Biochemist: This site on a TNase-like domain-containing protein from Neisseria mixes aromatic and aliphatic side chains with many arginines and lysines. How does a binder cover the greasy parts while accommodating so much charge?

The target sequence is: MLTVSVLAGLFFRHPLAVSSRPFACRVIGISDGDTFACLKEGEDKTFVRLFGIDAPERRQPYGKKAKQYLSGQIHGKTVSVVSHGQDRYGRTLGTVFLGRTNINLKMVRSGYAWVYREYTDDAELIGAEEAAKSVKAGLWADPHPINPADYRKQF

The starting design, a helical minibinder of 72 residues, is: MRRRRRSEEEFFDAVFDFLEELERNPEAYELFRRLYGVRPPNVMQFLYRLARQMSDEEMQRMFEELLRRARQ

The predicted pose of the binder on its target:
């Protein structure tokens, strides 16, 4: 009874949830923990901002470590980018995959980025942030971490 | 004479540093777009071209002038 209704609802919603095709892109430069440059097929330079997360700024505490962590994960490799559109500076807002690994999620789970709650209510990202805090991963080892949004306002 | 060539990392650092300054100063960003005729989808490519043509010092001076003019 209840199971039949759930299956029907999931079936109809599944086809409508697909929003964009991913594109492959070879990573050629890392800005910080949430921004990088890559080359698409045909050698178009593309600038990607990791959607839904906010890494420490380049000059903020843990900013260099977040950049180094992202670089270690993806620099020189070909990633798959699911586009959410572009921001006002022409960066592709993306959920980024290396193979089956969600890099946006990994940055949060490892303690190198915050969830950007103004832009997402993704339960998996939120859960990853809570898990990182609970074990004091990465930036959460700092007893007084500063949200990058607040850091931008002060500095 | 020509100045020292940037490494690939230094090029991306210059581009991203300039972008950060524009993000922090919306009035300078709006003036930048008007002065150089740059539409939002093309901002990053334009910054990349600037970084190939200008030193760090030149880009810093450019930003300071943008900010000064944006404030009147």
């Amino acid at each position: 009874m209840l199971t039949v209704s759930v299956l029907a609802g999931l079936f109809f919603r599944h086809p409508l949830a697909v929003s964009s095709r991913p594109f492959a892109c070879r990573v050629i430069g890392i800005s910080d923990g949430d921004t990088f440059a890559c080359l698409k097929e045909g050698e178009d330079k593309t600038f990607v901002r990791l959607f839904g997360i906010d890494a420490p700024e380049r000059r903020q505490p843990y900013g260099k470590k977040a950049k180094q962590y992202l670089s270690g994960q993806i620099h020189g490799k070909t990633v798959s980018v699911v586009s959410h559109g572009q921001d006002r500076y022409g960066r592709t807002l993306g959920t980024v995959f290396l193979g089956r690994t969600n890099i946006n999620l990994k940055m949060v789970r490892s303690g190198y980025a915050w969830v950007y709650r103004e832009y997402t209510d993704d339960a998996e990202l939120i859960g990853a942030e809570e898990a990182a805090k609970s074990v004091k991963a990465g930036l959460w080892a700092d007893p007084h971490p500063i949200n990058p949004a607040d850091y931008r306002k002060q500095f | 004479m020509r100045r020292r060539r940037r490494s690939e990392e230094e090029f991306f650092d210059a581009v991203f540093d300039f972008l950060e300054e524009l993000e922090r100063n919306p009035e300078a960003y709006e003036l930048f777009r008007r002065l150089y005729g740059v539409r939002p989808p093309n901002v990053m490519q334009f910054l990349y071209r600037l970084a190939r043509q200008m030193s760090d010092e030149e880009m810093q001076r450019m930003f300071e002038e943008l900010l000064r003019r944006a404030r009147q």

Structural biologist: It has to match both shape and charge. The structures and binding effects here are computed, not measured, and may be mistaken.

Biochemist: The start is our working design. Its E23, in helix 1, lies against target Y89 and forms a salt bridge with R91. Is binding worse or better with E23Y?

Structural biologist: Far worse, by prediction. No reliable bound arrangement emerges, so I can't describe new contacts. A rigid ring may suit this charged spot less than a flexible, charged chain.

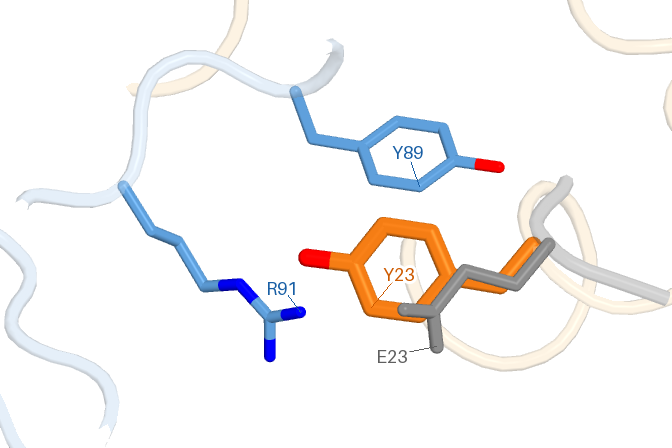
Binder E23Y near target Y89 and R91, with the old side chain gray, the new one orange and target residues blue. In every panel, a dashed line is a polar contact in that particular model; only those that persist from model to model count as bonds in the text.

Biochemist: Binder F16, in helix 1, rests on target strand residues S31, T35 and F47. Following F16L, how does binding compare with the working design?

Structural biologist: It is predicted to be much weaker, and the binder's placement becomes uncertain. Leucine is still hydrophobic, but probably can't cover the strands as a broad, flat ring does.

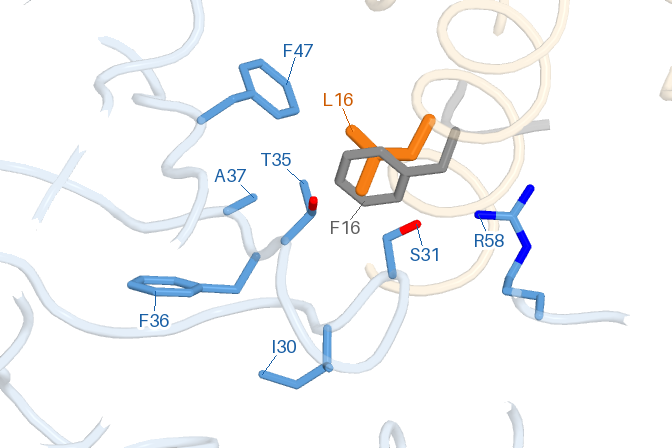
Binder F16L with target I30, S31, T35, F36, A37, F47 and R58.

Biochemist: Binder Q45, in helix 3, only grazes target K45 and F47. Is the Q45Y variant worse at binding?

Structural biologist: Yes, it is modelled as worse, with no dependable docking. Such faint original contacts don't explain the loss, though tyrosine might be too bulky here.

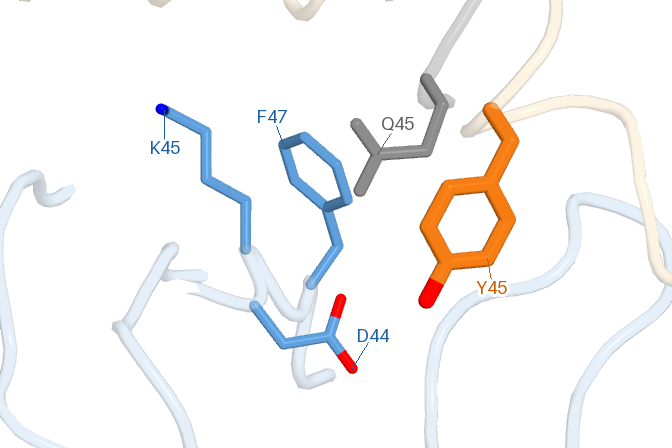
Binder Q45Y with target D44, K45 and F47.

Biochemist: Back to binder E23, beside target Y89 and R91. Does the binder bind better with E23F?

Structural biologist: No, the prediction is far worse, and the complex is ill defined. Phenylalanine fares like tyrosine, which points to the ring or the missing charge rather than the hydroxyl.

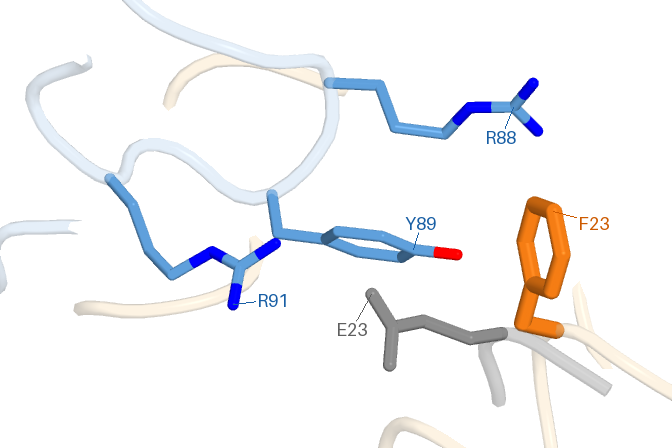
Binder E23F with target R88, Y89 and R91.

Biochemist: Binder L19, in helix 1, nestles against target Y89 and R91. Is L19E an upgrade or a downgrade?

Structural biologist: A predicted downgrade, without a trustworthy bound structure. Glutamate could in principle pair with arginine, but leucine likely fits against the tyrosine ring and the arginine's hydrocarbon stem, where burying a carboxylate is costly.

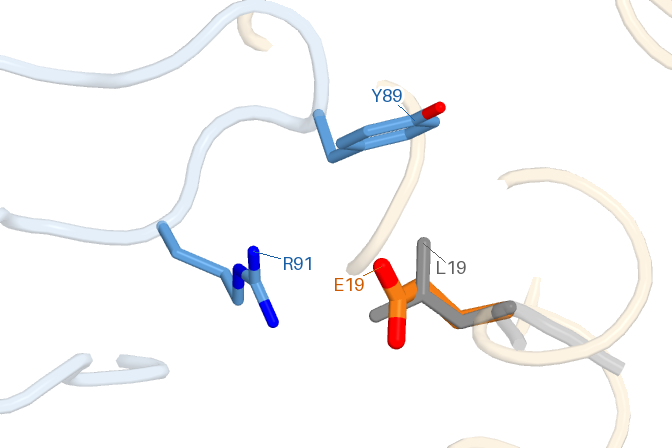
Binder L19E with target Y89 and R91.

Biochemist: Take L19Y, P40Y and L50A together. Binder L19 touches target Y89 and R91. In helix 3, binder P40 meets target R88 and shares a backbone hydrogen bond with G90, while binder L50 has no lasting target contact. Worse or better?

Structural biologist: Much worse in the prediction, with no settled placement. The tyrosines may crowd the target around Y89, and losing proline may loosen the binder's backbone, but no single substitution can be blamed.

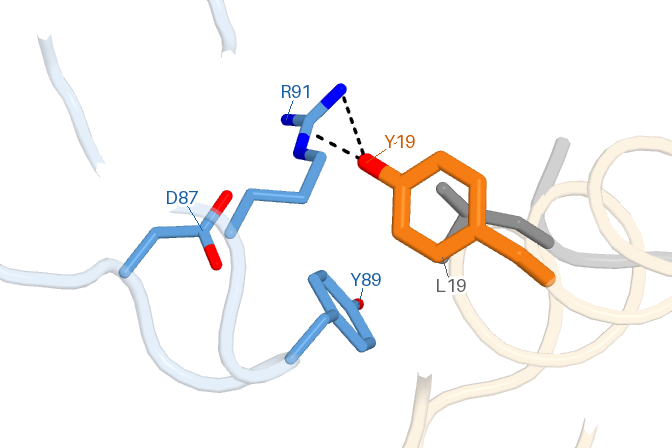
Binder L19Y with target D87, Y89 and R91.

Biochemist: Binder F16 covers target S31, T35 and F47, binder L19 meets target Y89 and R91, and binder Q45 skims target K45 and F47. Following F16Y, L19K and Q45M, how does binding compare?

Structural biologist: It is computed to be far poorer, and the new contacts can't be assigned. A buried hydroxyl or a lysine beside target R91 could each hurt, but their effects aren't separated.

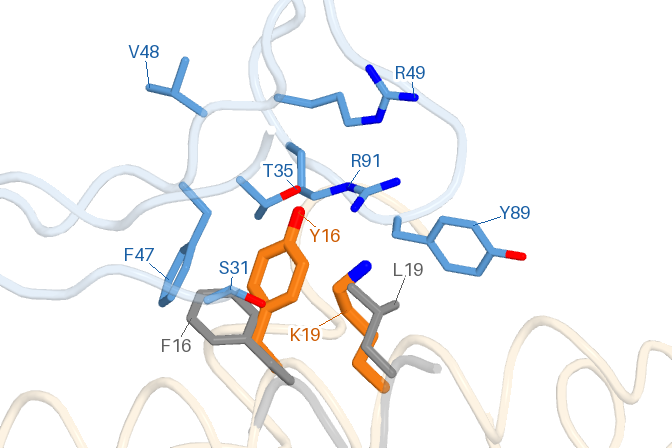
Binder F16Y and L19K, laid onto the earlier design's pose, with target S31, T35, F47, Y89 and R91.

Biochemist: F16I also replaces the binder's ring over target S31, T35 and F47. Is this variant worse than the working design?

Structural biologist: Yes, predicted binding is worse, and the docking is uncertain. With both leucine and isoleucine falling short, I infer that hydrophobicity alone doesn't replace phenylalanine's shape.

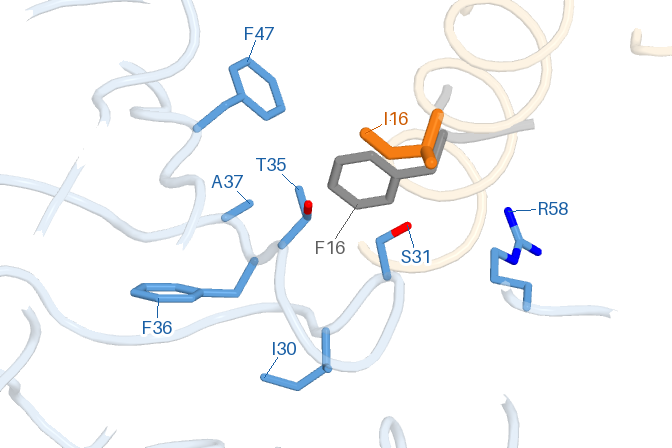
Binder F16I with target I30, S31, T35, F36, A37, F47 and R58.

Biochemist: Binder D17, in helix 1, forms a salt bridge with target loop residue R58. Does D17N make it bind better?

Structural biologist: No, about the same by prediction. Asparagine hydrogen-bonds to target R58, so a neutral polar partner seems sufficient. The working design keeps D17.

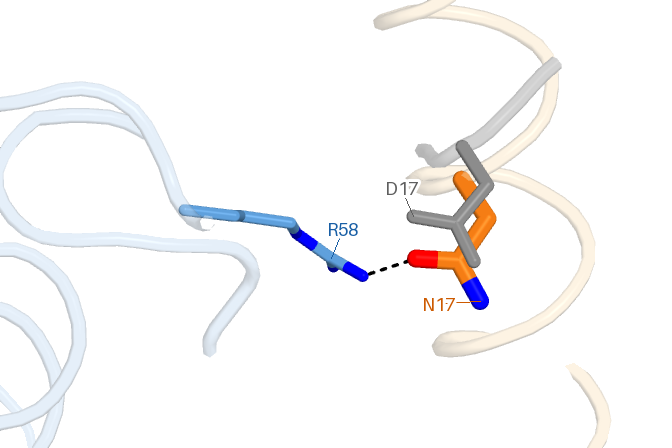
Binder D17N with target R58.

Biochemist: L19I moves a branch in the binder side chain that touches target Y89 and R91. Upgrade or downgrade?

Structural biologist: A downgrade in modelled binding, with no clear bound position. Isoleucine is just as greasy but branches nearer the backbone, so leucine's shape, or its greater comfort in a helix, probably matters.

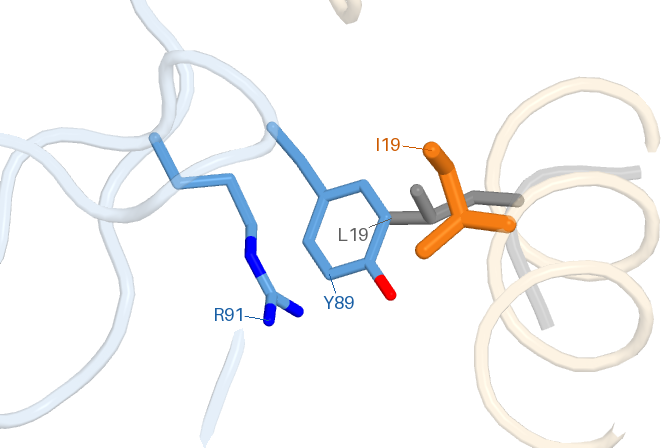
Binder L19I with target Y89 and R91.

Biochemist: Binder E9, in helix 1, makes no consistent contact with the target. Is binding worse or better with E9W?

Structural biologist: Neither; the prediction is essentially unchanged. Tryptophan lies against target G29, I30 and H75. Binder E8 also gains a salt bridge with target K45, and binder V15 reaches target F47. The added contacts bring no evident benefit, so E9 stays.

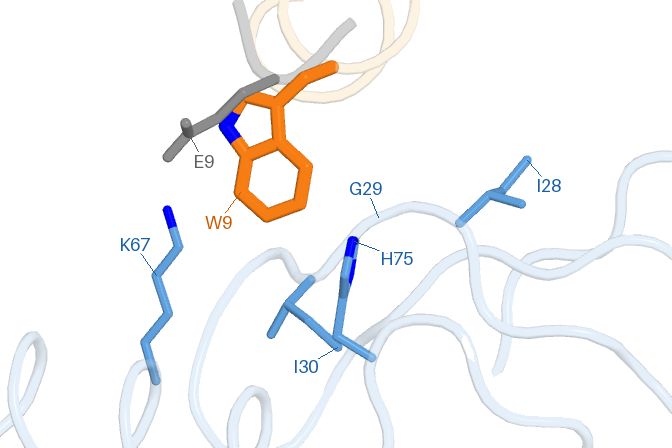
Binder E9W with target I28, G29, I30, K67 and H75.

Biochemist: E23R reverses the charge of the binder residue that leans on target Y89 and pairs with R91. How does binding compare afterward?

Structural biologist: It is predicted to be better. R23 still touches target Y89 and now forms a salt bridge with target E57, though it sits near the target's positive R91 and R152. Binder V15 and M44 gain contacts with target F47 and G90, respectively, while binder F12 loses target G29 and binder D13 loses its bridge to target K67. Reaching E57 plausibly outweighs the repulsion. E23R joins the working design.

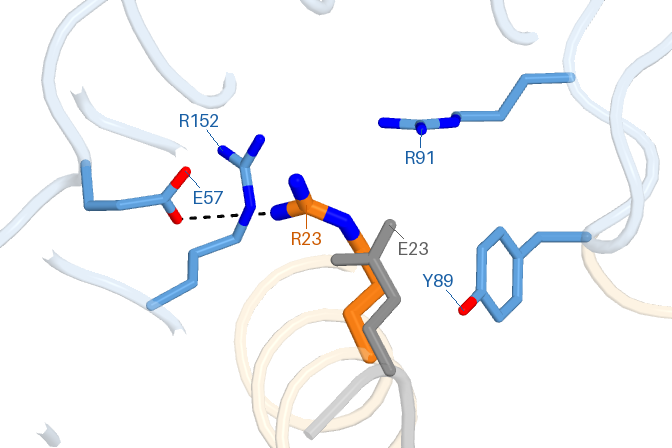
Binder E23R with target E57, Y89, R91 and R152.

Biochemist: Binder D13, in helix 1, now just brushes target K67. Is the D13E variant worse at binding?

Structural biologist: No, it is modelled as better. Glutamate forms salt bridges with target R58 and K67. The charge is the same, so the extra methylene's reach is the likely reason. D13E is carried forward.

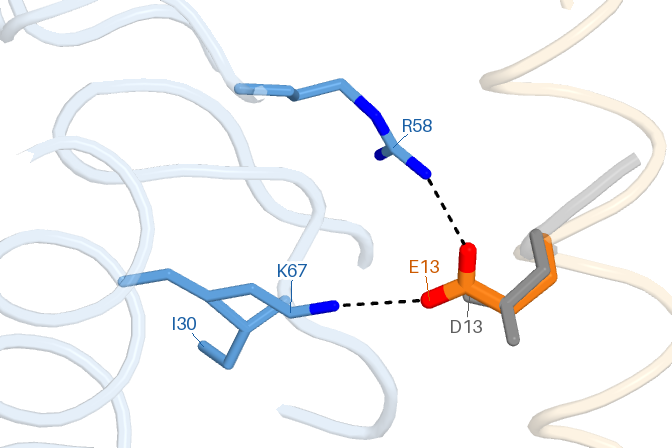
Binder D13E with target I30, R58 and K67.

Biochemist: Binder M44, in helix 3, sits among target F47, Y89, G90 and R91. Does binding improve with M44N?

Structural biologist: No, it is expected to be far worse, and no convincing complex emerges. Short, polar asparagine probably can't fill the space between the target's rings as flexible, nonpolar methionine does.

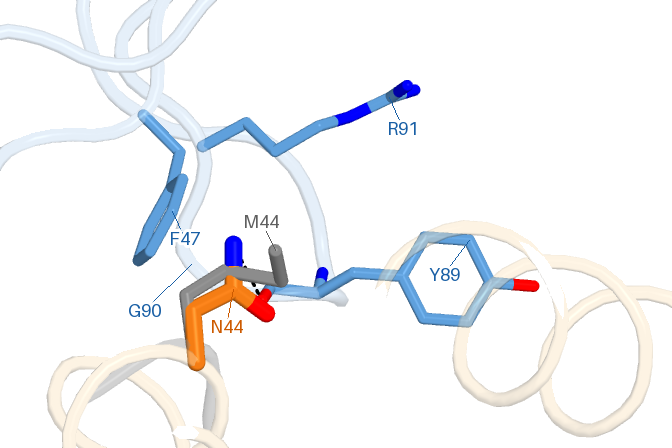
Binder M44N with target F47, Y89, G90 and R91.

Biochemist: Consider L19Y, E30D and P41Q. Binder L19 contacts target Y89 and R91, E30 in binder helix 2 pairs with target R88, and P41 in binder helix 3 hardly reaches target Q86 and G90. Upgrade or downgrade?

Structural biologist: A large predicted downgrade, with the binding geometry unresolved. L19Y is suspect because it recurs in poor variants, but it never appears alone. The shorter acid or the lost proline could also contribute.

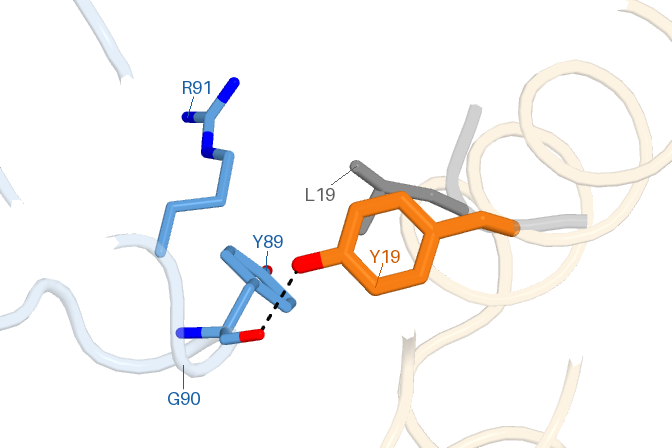
Binder L19Y with target Y89, G90 and R91.

Biochemist: In the current working design, helix 1's F12 lies across target I28, G29, A37, K45 and F47. Is binding worse or better with F12L?

Structural biologist: Better, according to the prediction. Leucine retains target I28, A37 and F47, while binder E8 gains a salt bridge with target K45 and binder E20 settles against target R58. The smaller side chain may let the helix seat more comfortably. F12L is kept.

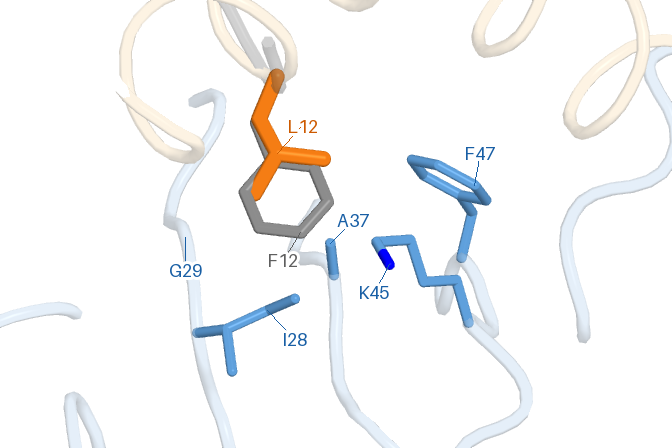
Binder F12L with target I28, G29, A37, K45 and F47.

Biochemist: Binder E21 in helix 1, initially paired with target R59, now has no persistent target contact, nor do N42 and L50 in helix 3. Following E21Q, N42D and L50A, how does binding compare?

Structural biologist: It is computed to be better, and all three are kept. None of the new residues steadily touches the target, so contacts don't explain the gain. An effect on the binder's own fold is possible, but no substitution earns individual credit.

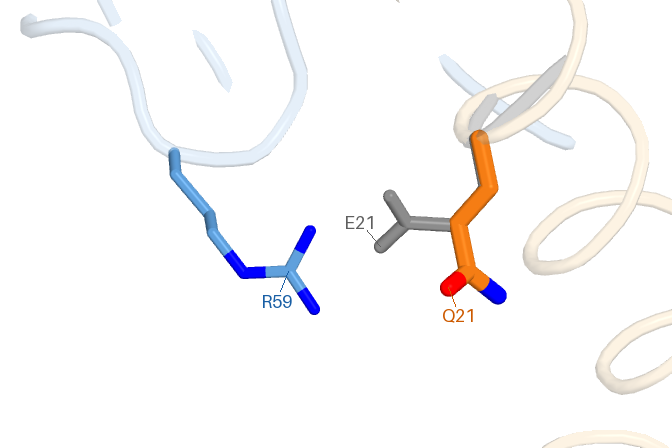
Binder E21Q with target R59.

Biochemist: Which design is best overall?

Structural biologist: The one carrying F12L, D13E, E21Q, E23R, N42D and L50A. It is predicted to bind far better than the start, with a confidently modelled interface.

Its sequence is: MRRRRRSEEEFLEAVFDFLEQLRRNPEAYELFRRLYGVRPPDVMQFLYRAARQMSDEEMQRMFEELLRRARQ

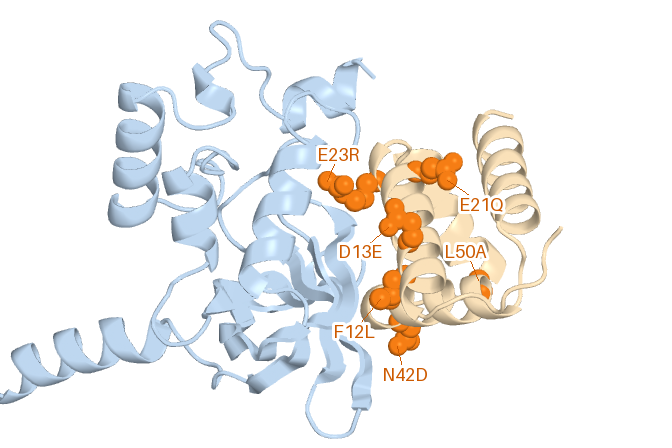
The whole final complex, with the target pale blue, the binder pale orange and side chains that differ from the start as orange spheres.

Biochemist: So what does this target want from a binder?

Structural biologist: The predictions favor a closely fitted nonpolar core. On the target's strands around F47, that means leucine at binder position 12 and phenylalanine at 16. The same phenylalanine-to-leucine substitution helps at one and hurts badly at the other. Against target Y89 and R91, they favor leucine at binder position 19 and methionine at 44. Binder Y29 and P40 add hydrogen bonds to the target's backbone at R88 and G90, though neither is varied alone.

Around that core, they favor charged side chains long enough to reach their partners: glutamate at binder position 13 for target R58 and K67, and arginine at binder position 23 for target E57, even on this largely positive surface. Binder position 17 accepts either aspartate or asparagine.

On the binder, the predictions argue against phenylalanine or tyrosine at 23, tyrosine at 45, leucine or isoleucine at 16, glutamate or isoleucine at 19, and asparagine at 44. Simply touching more of the target, as tryptophan does at binder position 9, brings no predicted gain.